A phenylalanine on one of the target's helices presents its aromatic ring to the binder, with lysines close by and a proline-rich loop alongside. The target is a DUF4219 domain-containing protein from Pentapetalae, and the binder is a 65-residue minibinder with three helices. The structures and the effects on binding described here all come from computation, with nothing measured.

Target sequence: MASNTFPLTSPPIFNGENYQLWAVKMQTYLQSFDLWDVVENDSEVPSLLPHPTTTQLKSHSEEKAKKFKAKTCLYSSISEVIFTSIMACDTPKEIWDSLKNEYLGSEKTKLMQVLNLKREFEMQMMNESEGVKEYVNKLITIVNKIRLFGENFSDNKIVEKILVTLPEKYETKISSLEDSKDLSKITVAELIDTLQAVEQRRVIRDEKTTEGAFIAKTSNKSF

Starting binder: SSSDERDEVLAKALAFILQEFDGGLDEDDGELSDPIREFIEELVQQGEQSDSPRVRELVRRIRRR

Structure prediction before any mutation:
């Protein structure tokens, strides 16, 4: 015999975010006021017989009121944007199922997309033929997608990832940077600039090696 | 929660009730059932105690019906 009074002061509010948490709270709220059964089940209220008893009239009226109260509670607890999308729903069950179908799947899909992006980030490795800027741009592209989902992803994680995935040709430079103990304060841009100096030195050396081999080949053929 | 959040919930409930009246709640039944009437009256009385101009305007519209 809980109160018949509908307490508007504490319903859980749904703004389109965190559907599963909201749904558990809202179901509990409706249960506490004996309204969950009309949300869970979509039994039509039977029409009254032509000569109903006083008991039959009271039961009919109470069941109609339960459905009306449940609808009022659900509509009052959701944002106006969501409210306009469910205005065509006739029953509390239709409202509940519409929210579930739209938001339960979307929340699970969002979670899986974030987890897949985080895995993609962790699996990145820099190829020997790849430039530092090209590699870092791949990492930043993934991180930007993660950030669009509202996840915090610090630049320090990007720096750490670069340092542990670089090819061996950068190892001497990495060891020098680690000895300085400034790696926790280095920016992604500073790291790129430092590593590109290694790339420039390698390009010059590779050009000399290729030119020398070409000259040697040409000389041998001349004789 | 704040009194603004309570007023927001109450306004949405009262707006829903008005929308149901426009959809024929008081016409389709020919008579509003006593439990629904009591529920509406309880919400209207809460709305009459609100400082929110939106809530009070919704109350006035319900009272005219």
């Amino acid at each position: 015999m809980a109160s018949n009074t509908f307490p508007l002061t504490s319903p859980p509010i749904f703004n389109g975010e965190n559907y599963q948490l909201w749904a558990v709270k809202m179901q509990t709220y409706l249960q506490s006021f004996d309204l969950w059964d009309v949300v869970e089940n979509d039994s039509e209220v039977p029409s009254l017989l032509p000569h109903p008893t006083t008991t039959q009239l009271k039961s009919h009226s109470e069941e109609k009121a339960k459905k009306f109260k449940a609808k009022t509670c659900l509509y009052s607890s959701i944002s106006e944007v969501i409210f306009t999308s469910i205005m065509a729903c006739d029953t509390p069950k239709e409202i509940w199922d519409s929210l579930k179908n739209e938001y339960l799947g979307s929340e699970k899909t969002k979670l899986m997309q974030v987890l897949n992006l985080k895995r993609e980030f962790e699996m990145q490795m820099m190829n020997e033929s790849e430039g530092v800027k090209e590699y870092v741009n791949k990492l930043i592209t993934i991180v930007n997608k993660i950030r669009l989902f509202g996840e915090n992803f610090s630049d320090n994680k990007i720096v750490e990832k670069i340092l542990v995935t670089l090819p061996e040709k950068y190892e001497t430079k990495i060891s020098s940077l680690e000895d300085s103990k400034d790696l926790s304060k280095i920016t992604v841009a500073e790291l790129i600039d430092t590593l590109q100096a290694v790339e420039q030195r390698r390009v010059i050396r590779d050009e000399k090696t290729t030119e020398g081999a070409f000259i040697a080949k040409t000389s041998n053929k001349s004789f | 929660s704040s009194s603004d959040e309570r007023d927001e919930v109450l306004a949405k409930a009262l707006a829903f009730i008005l929308q149901e009246f426009d959809g024929g709640l008081d016409e389709d039944d020919g008579e509003l059932s006593d439990p629904i009437r009591e529920f509406i009256e309880e919400l209207v009385q809460q709305g009459e105690q609100s400082d929110s101009p939106r809530v009070r305007e919704l109350v006035r519209r319900i009272r005219r019906r």

That phenylalanine is target F68. Each variant is built on and compared with the current lead, initially the starting binder.

A13I, in binder helix 1, is predicted to impair binding severely. The alanine only grazes target L8, T72 and S76, and with isoleucine the complex has no reliable pose. A branched side chain may need more room than this spot offers.

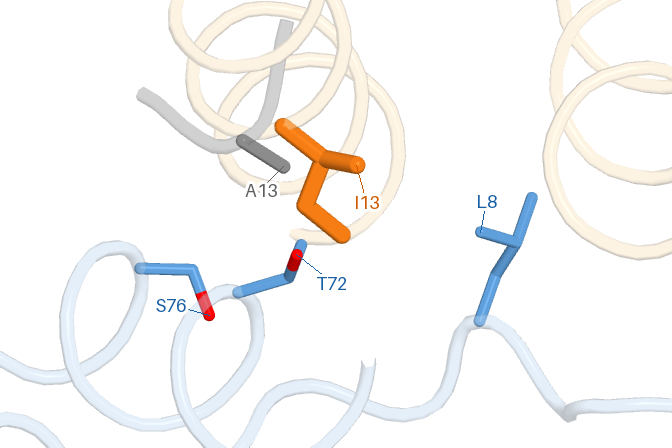
A13I near target L8, T72 and S76, with the old side chain gray, the new one orange and target residues blue. Each close-up shows one of several predicted models, with close polar atoms joined by dashes; some don't hold up in repeat predictions, and the text doesn't count them.

With F39L+Q46K, both in helix 2, predicted affinity falls sharply. Binder F39 lies against target F6, F68, K69 and T72, while Q46 just brushes F6. The variant cannot be placed with confidence. Losing the broad ring is a plausible cause, though the added lysine may contribute.

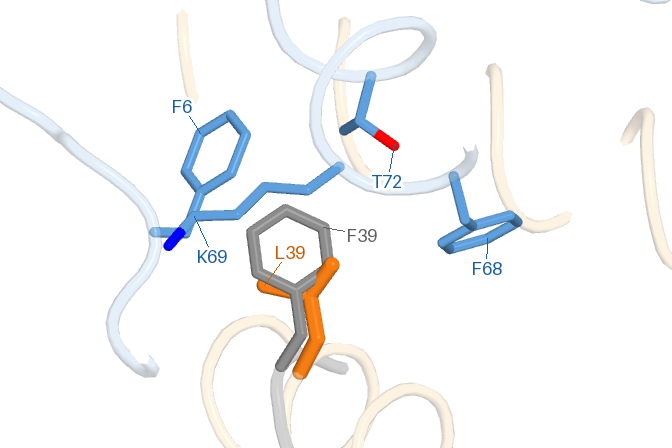
F39L with target F6, F68, K69 and T72.

E42Q+L43T, also in helix 2, lowers predicted affinity. Binder E42 skims target T5 and F6, and L43 rests on target L8. Again no dependable pose emerges. A small, polar threonine may be a poor partner for that leucine, but the edits are not tested separately.

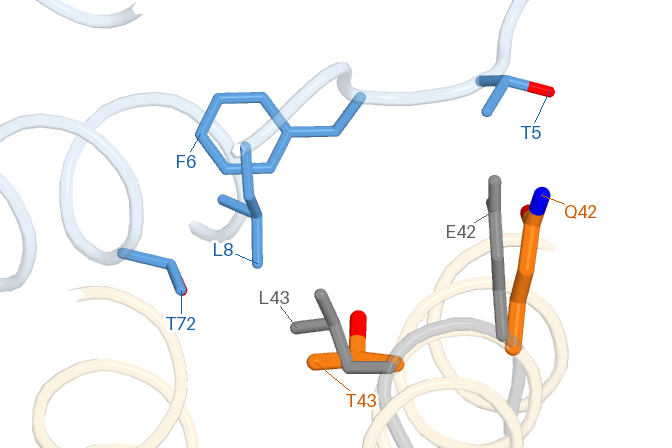
L43T and E42Q, overlaid on the earlier design's pose, with target T5, F6, L8 and T72.

K12R+E42Q is predicted to improve binding and becomes the current lead. In helix 1, K12 touches target S76 and hydrogen-bonds to the backbone of I78. Arginine bonds to both backbones and packs against S76, I78 and S79, as suits a group with several hydrogen-bond donors. Binder Q42 only grazes target N4, so the contacts point to the arginine without proving it responsible.

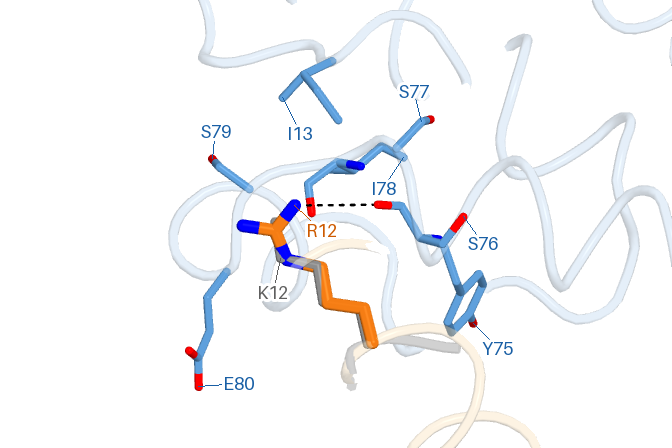
K12R beside target S76, I78, S79 and E80.

Predicted affinity rises with Q19W, which is carried forward. The glutamine in helix 1 hardly reaches target F83, whereas tryptophan settles against target M87. Its large ring probably covers nonpolar surface that glutamine leaves exposed.

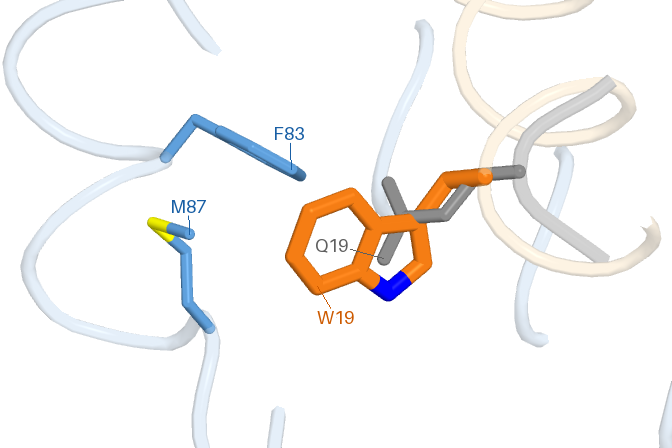
Q19W with target F83 and M87.

R12K+Q42E leaves predicted affinity essentially unchanged, and the current lead stays. The restored lysine keeps the backbone bond to target I78 but no longer packs against that residue. Either side chain at binder position 42 bonds to the backbone of target F6. Since this undoes the earlier pair of edits, their advantage looks doubtful once W19 is present.

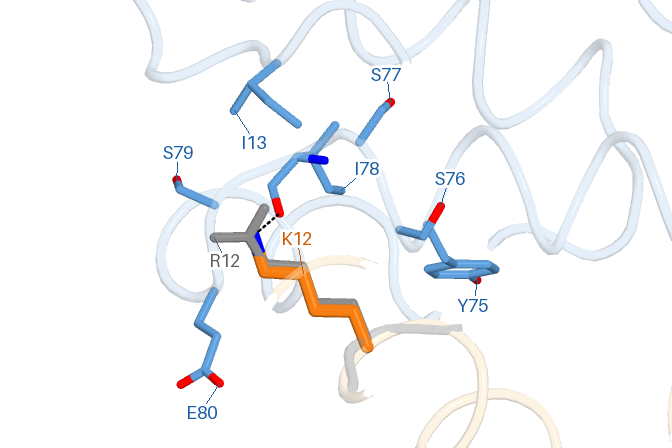
R12K beside target S76, I78, S79 and E80.

L25P+F39M is predicted to impair binding greatly. Binder L25, in the loop after helix 1, leans on target F68, but proline makes no lasting contact. Methionine retains the phenylalanine's contacts with target F6, F68 and K69 while missing T72, and binder E20 also comes off F68. Thinner cover around F68 and a stiffer loop could both matter.

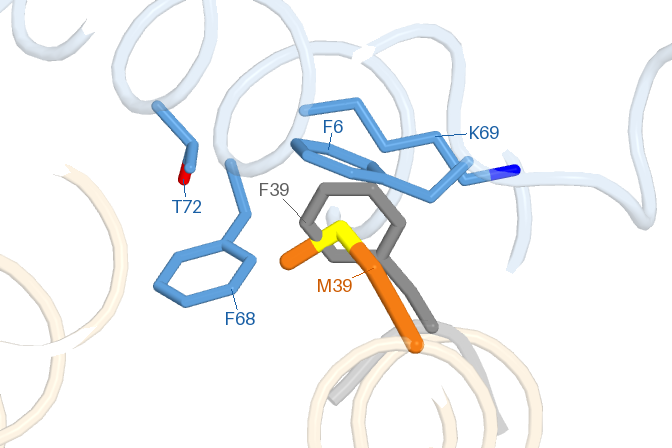
F39M with target F6, F68, K69 and T72.

The loop edit D28E makes no appreciable difference to predicted affinity and is not kept. Neither acid holds a contact with the target, so the extra length appears to buy nothing in this setting.

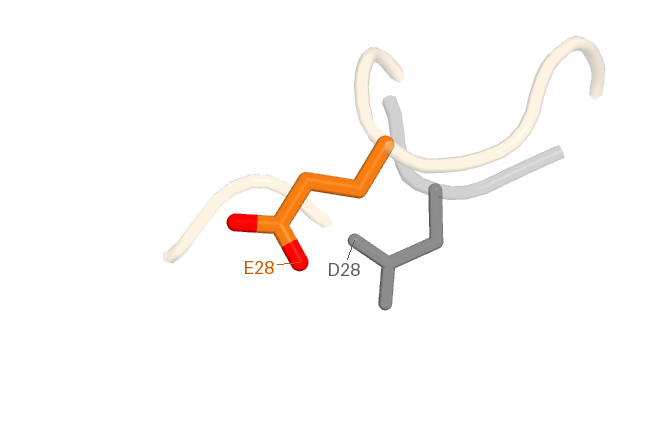
D28E, with no target residue near enough to show.

Predicted affinity falls steeply for F39E+L43I. Glutamate forms a salt bridge with target K69 but gives up the ring's contacts with F6, F68 and T72. Isoleucine reaches target L8, where the current lead's L43 only skims T72. These additions apparently cannot make up for placing a charge in a largely nonpolar patch.

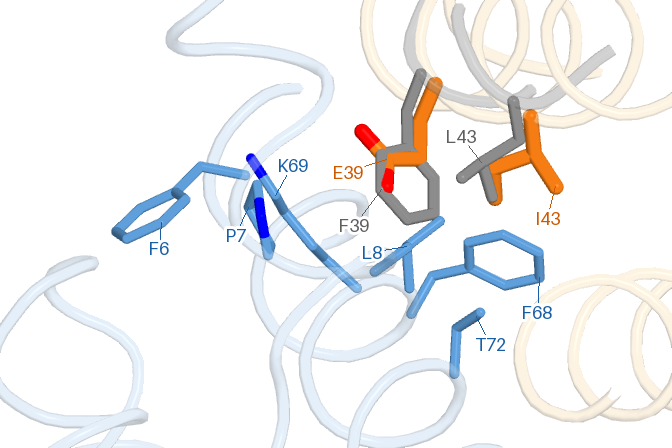
F39E and L43I with target F6, L8, F68, K69 and T72.

A13I, now on the lead containing W19, again brings a large fall in predicted affinity. This time isoleucine is seen pressing on target T72 and S76, which alanine barely meets. Meanwhile binder V9 loses target I13, and binder R12 stops packing on I78. The added bulk seems to nudge helix 1 out of place.

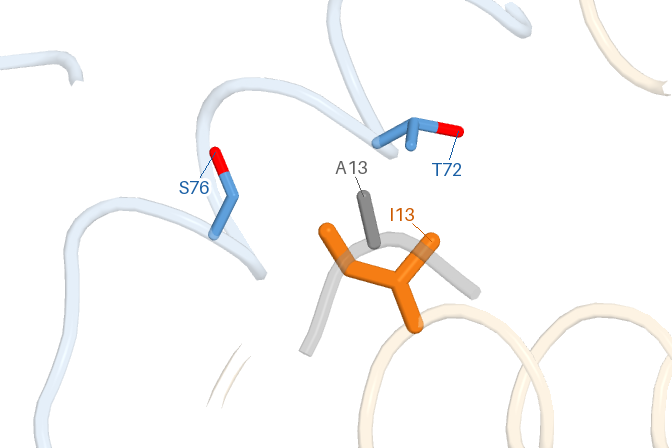
A13I with target T72 and S76.

E20K, in helix 1, is predicted to impair binding. Glutamate lies against target F68, while lysine sits near the positive charge of target K71, and binder L25 loses F68 as well. Repulsion between the lysines likely disturbs the packing around the ring.

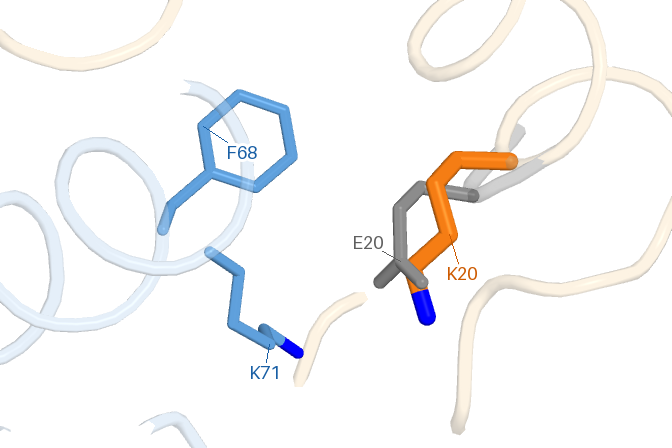
E20K with target F68 and K71.

For P35H+I36S, in helix 2, predicted affinity falls. Histidine adds hydrogen bonds to target S61 and keeps the proline's contacts with S61 and E62, but not A65. Serine scarcely reaches target A65 and F68, both of which isoleucine covers. The new polar bonds seem a poor trade for that nonpolar packing, although neither edit is isolated.

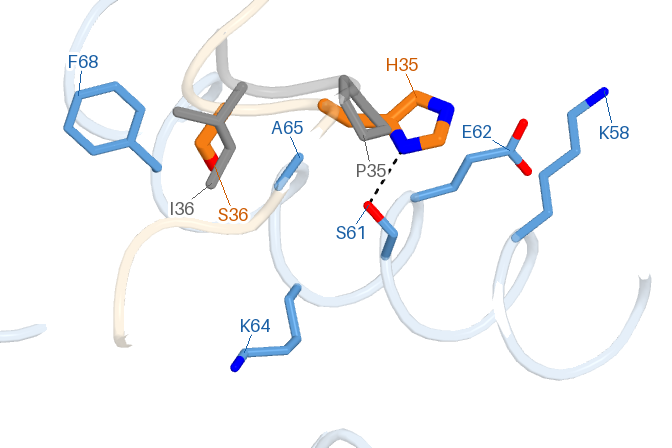
P35H and I36S with target S61, E62, K64, A65 and F68.

E5V+E20R+I36E+Q46E is predicted to impair binding substantially. Binder position 5 stays clear of the target, and position 46 swaps a backbone hydrogen bond to target F6 for packing against it. Around target F68, R20 makes no stable contact, binder F16 and L25 lose the ring, and E36 puts a charge where isoleucine met it and A65. Disruption there is a reasonable explanation, but no single edit can be blamed.

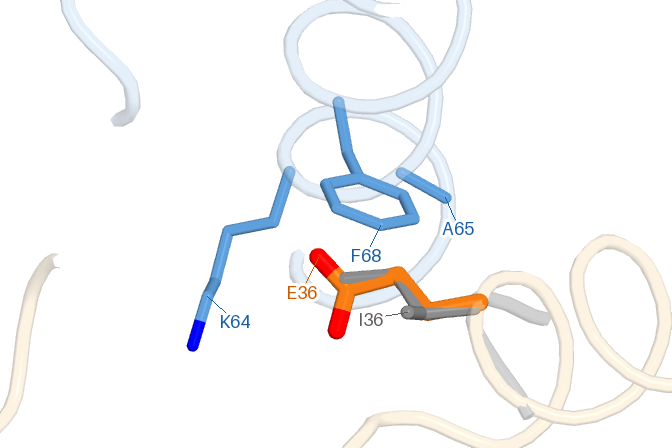
I36E with target K64, A65 and F68.

A large drop in predicted affinity follows R6L+R12K+F39Q+I40M, which yields no trustworthy pose. In the current lead, binder R6 has no steady partner, R12 holds target I78, and both F39 and I40 lie on target F68. Lysine at 12 was tolerated earlier, so suspicion falls more on the edits around F68, especially the polar replacement for F39.

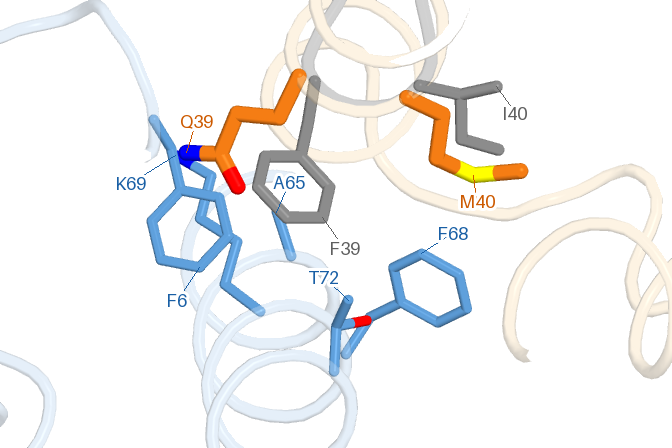
F39Q and I40M, overlaid on the earlier design's pose, with target F6, A65, F68, K69 and T72.

E8G+D26L+D28E+L43V raises predicted affinity, and all four edits pass into the current lead. In the binder loop, where neither aspartate held the target, L26 takes over from L25 against target F68 and E28 forms a salt bridge with target K64. In helix 2, V43 meets target F6 and L8, whereas leucine only brushed T72. Binder position 8 has no lasting contact before or after. D28E did nothing alone, so its salt bridge may depend on a rearranged loop, and the credit belongs to the set.

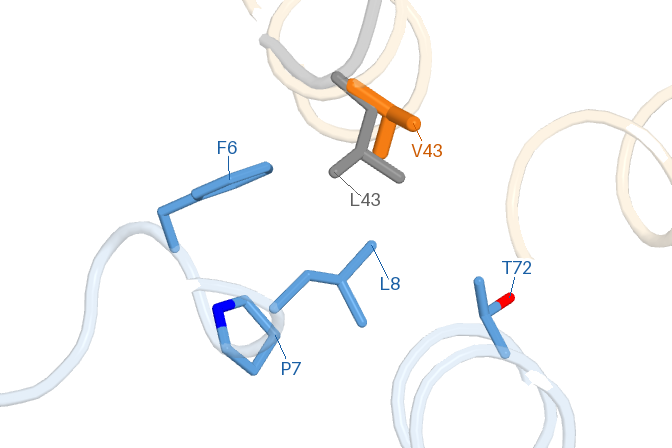
L43V with target F6, P7, L8 and T72.

V9T+F16N+W19I+Q42H is predicted to impair binding. Binder F16, in helix 1, spans target F68, K71, T72 and Y75, but asparagine keeps only Y75 and a hydrogen bond to T72. Isoleucine loses the tryptophan's hold on target Y75 and M87. Binder T9 retains target P11 and adds F6, while H42 adds target T5 and a backbone bond to F6. Those gains probably do not offset removing the aromatic rings.

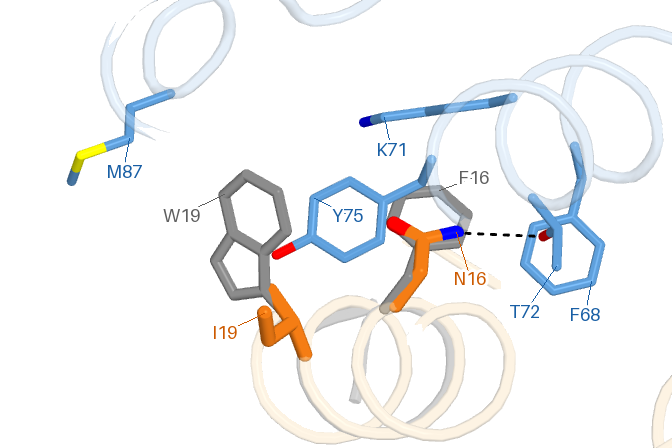
F16N and W19I with target F68, K71, T72, Y75 and M87.

With E5K+V9A+P35A+R54L, predicted affinity falls a long way. Binder position 5 leaves target I13 and only grazes S10, A9 still meets target P11, and A35 lacks the proline's contact with target A65. In helix 3, leucine cannot replace the salt bridge from R54 to target E80, and binder R12 comes off E80 too. Losses at several edges of the site may be adding up.

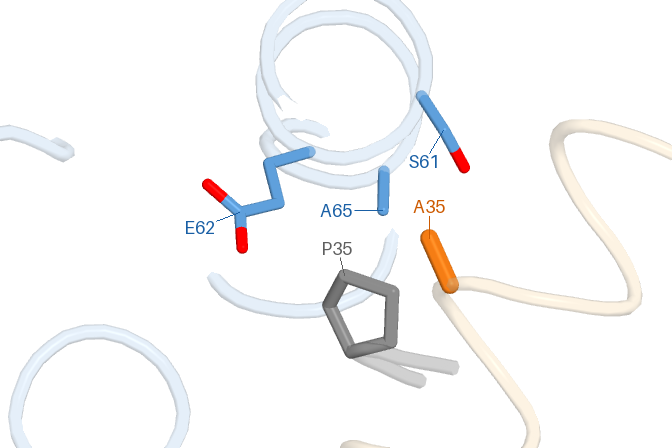
P35A with target S61, E62 and A65.

Predicted affinity holds about level with E31V, and the current lead is retained. Neither side chain at this loop position engages the target steadily, which fits the lack of effect.

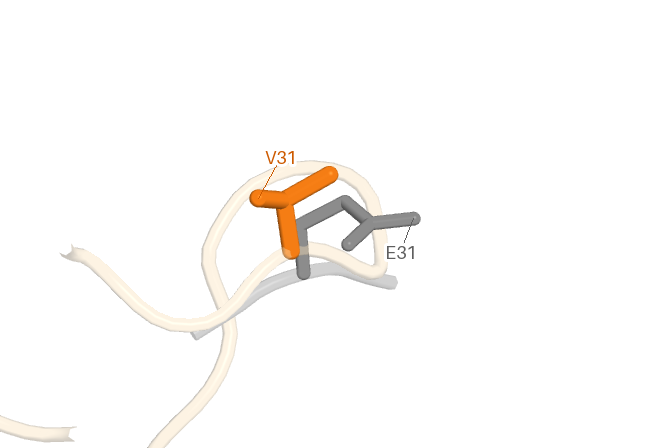
E31V, with no target residue near enough to show.

The best design overall carries E8G+K12R+Q19W+D26L+D28E+E42Q+L43V. Its modelled interface is confident, and its predicted affinity is far above that of the starting binder.

Final binder: SSSDERDGVLARALAFILWEFDGGLLEEDGELSDPIREFIEQVVQQGEQSDSPRVRELVRRIRRR

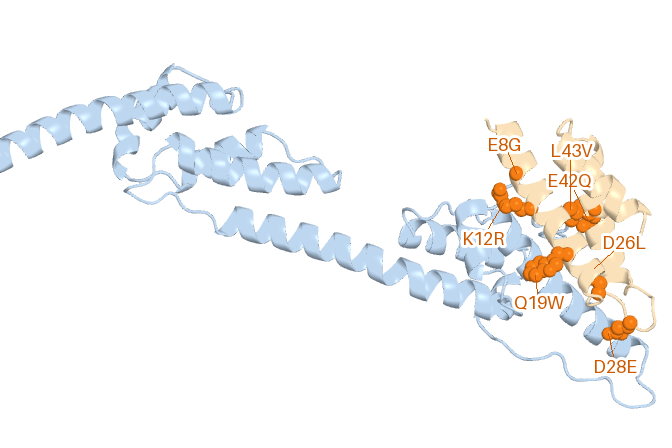
The final complex, with the target pale blue, the binder pale orange and side chains that differ from the start as orange spheres.

For this target, the predictions favor a nonpolar enclosure around F68, built from binder F16, I17, L26, I36, F39 and I40. Aromatic rings appear best suited to binder positions 16 and 39, where they also reach target T72, though every replacement came with other edits. Tryptophan at 19, against target Y75 and M87, is the one edit predicted to help on its own. Binder position 13 should stay small, while proline at 35 fits target A65 and valine at 43 fits target F6 and L8.

At the rim, the predictions favor complementary charges: binder E20 near target K71, E28 against target K64 and R54 against target E80. Binder position 12 accepts arginine or lysine for bonding to the backbone of target I78, and position 42 accepts glutamine or glutamate. The changes to avoid are bulk at binder position 13, a positive charge at 20, and polar replacements at 16, 36 or 39, even when they offer a new hydrogen bond or salt bridge.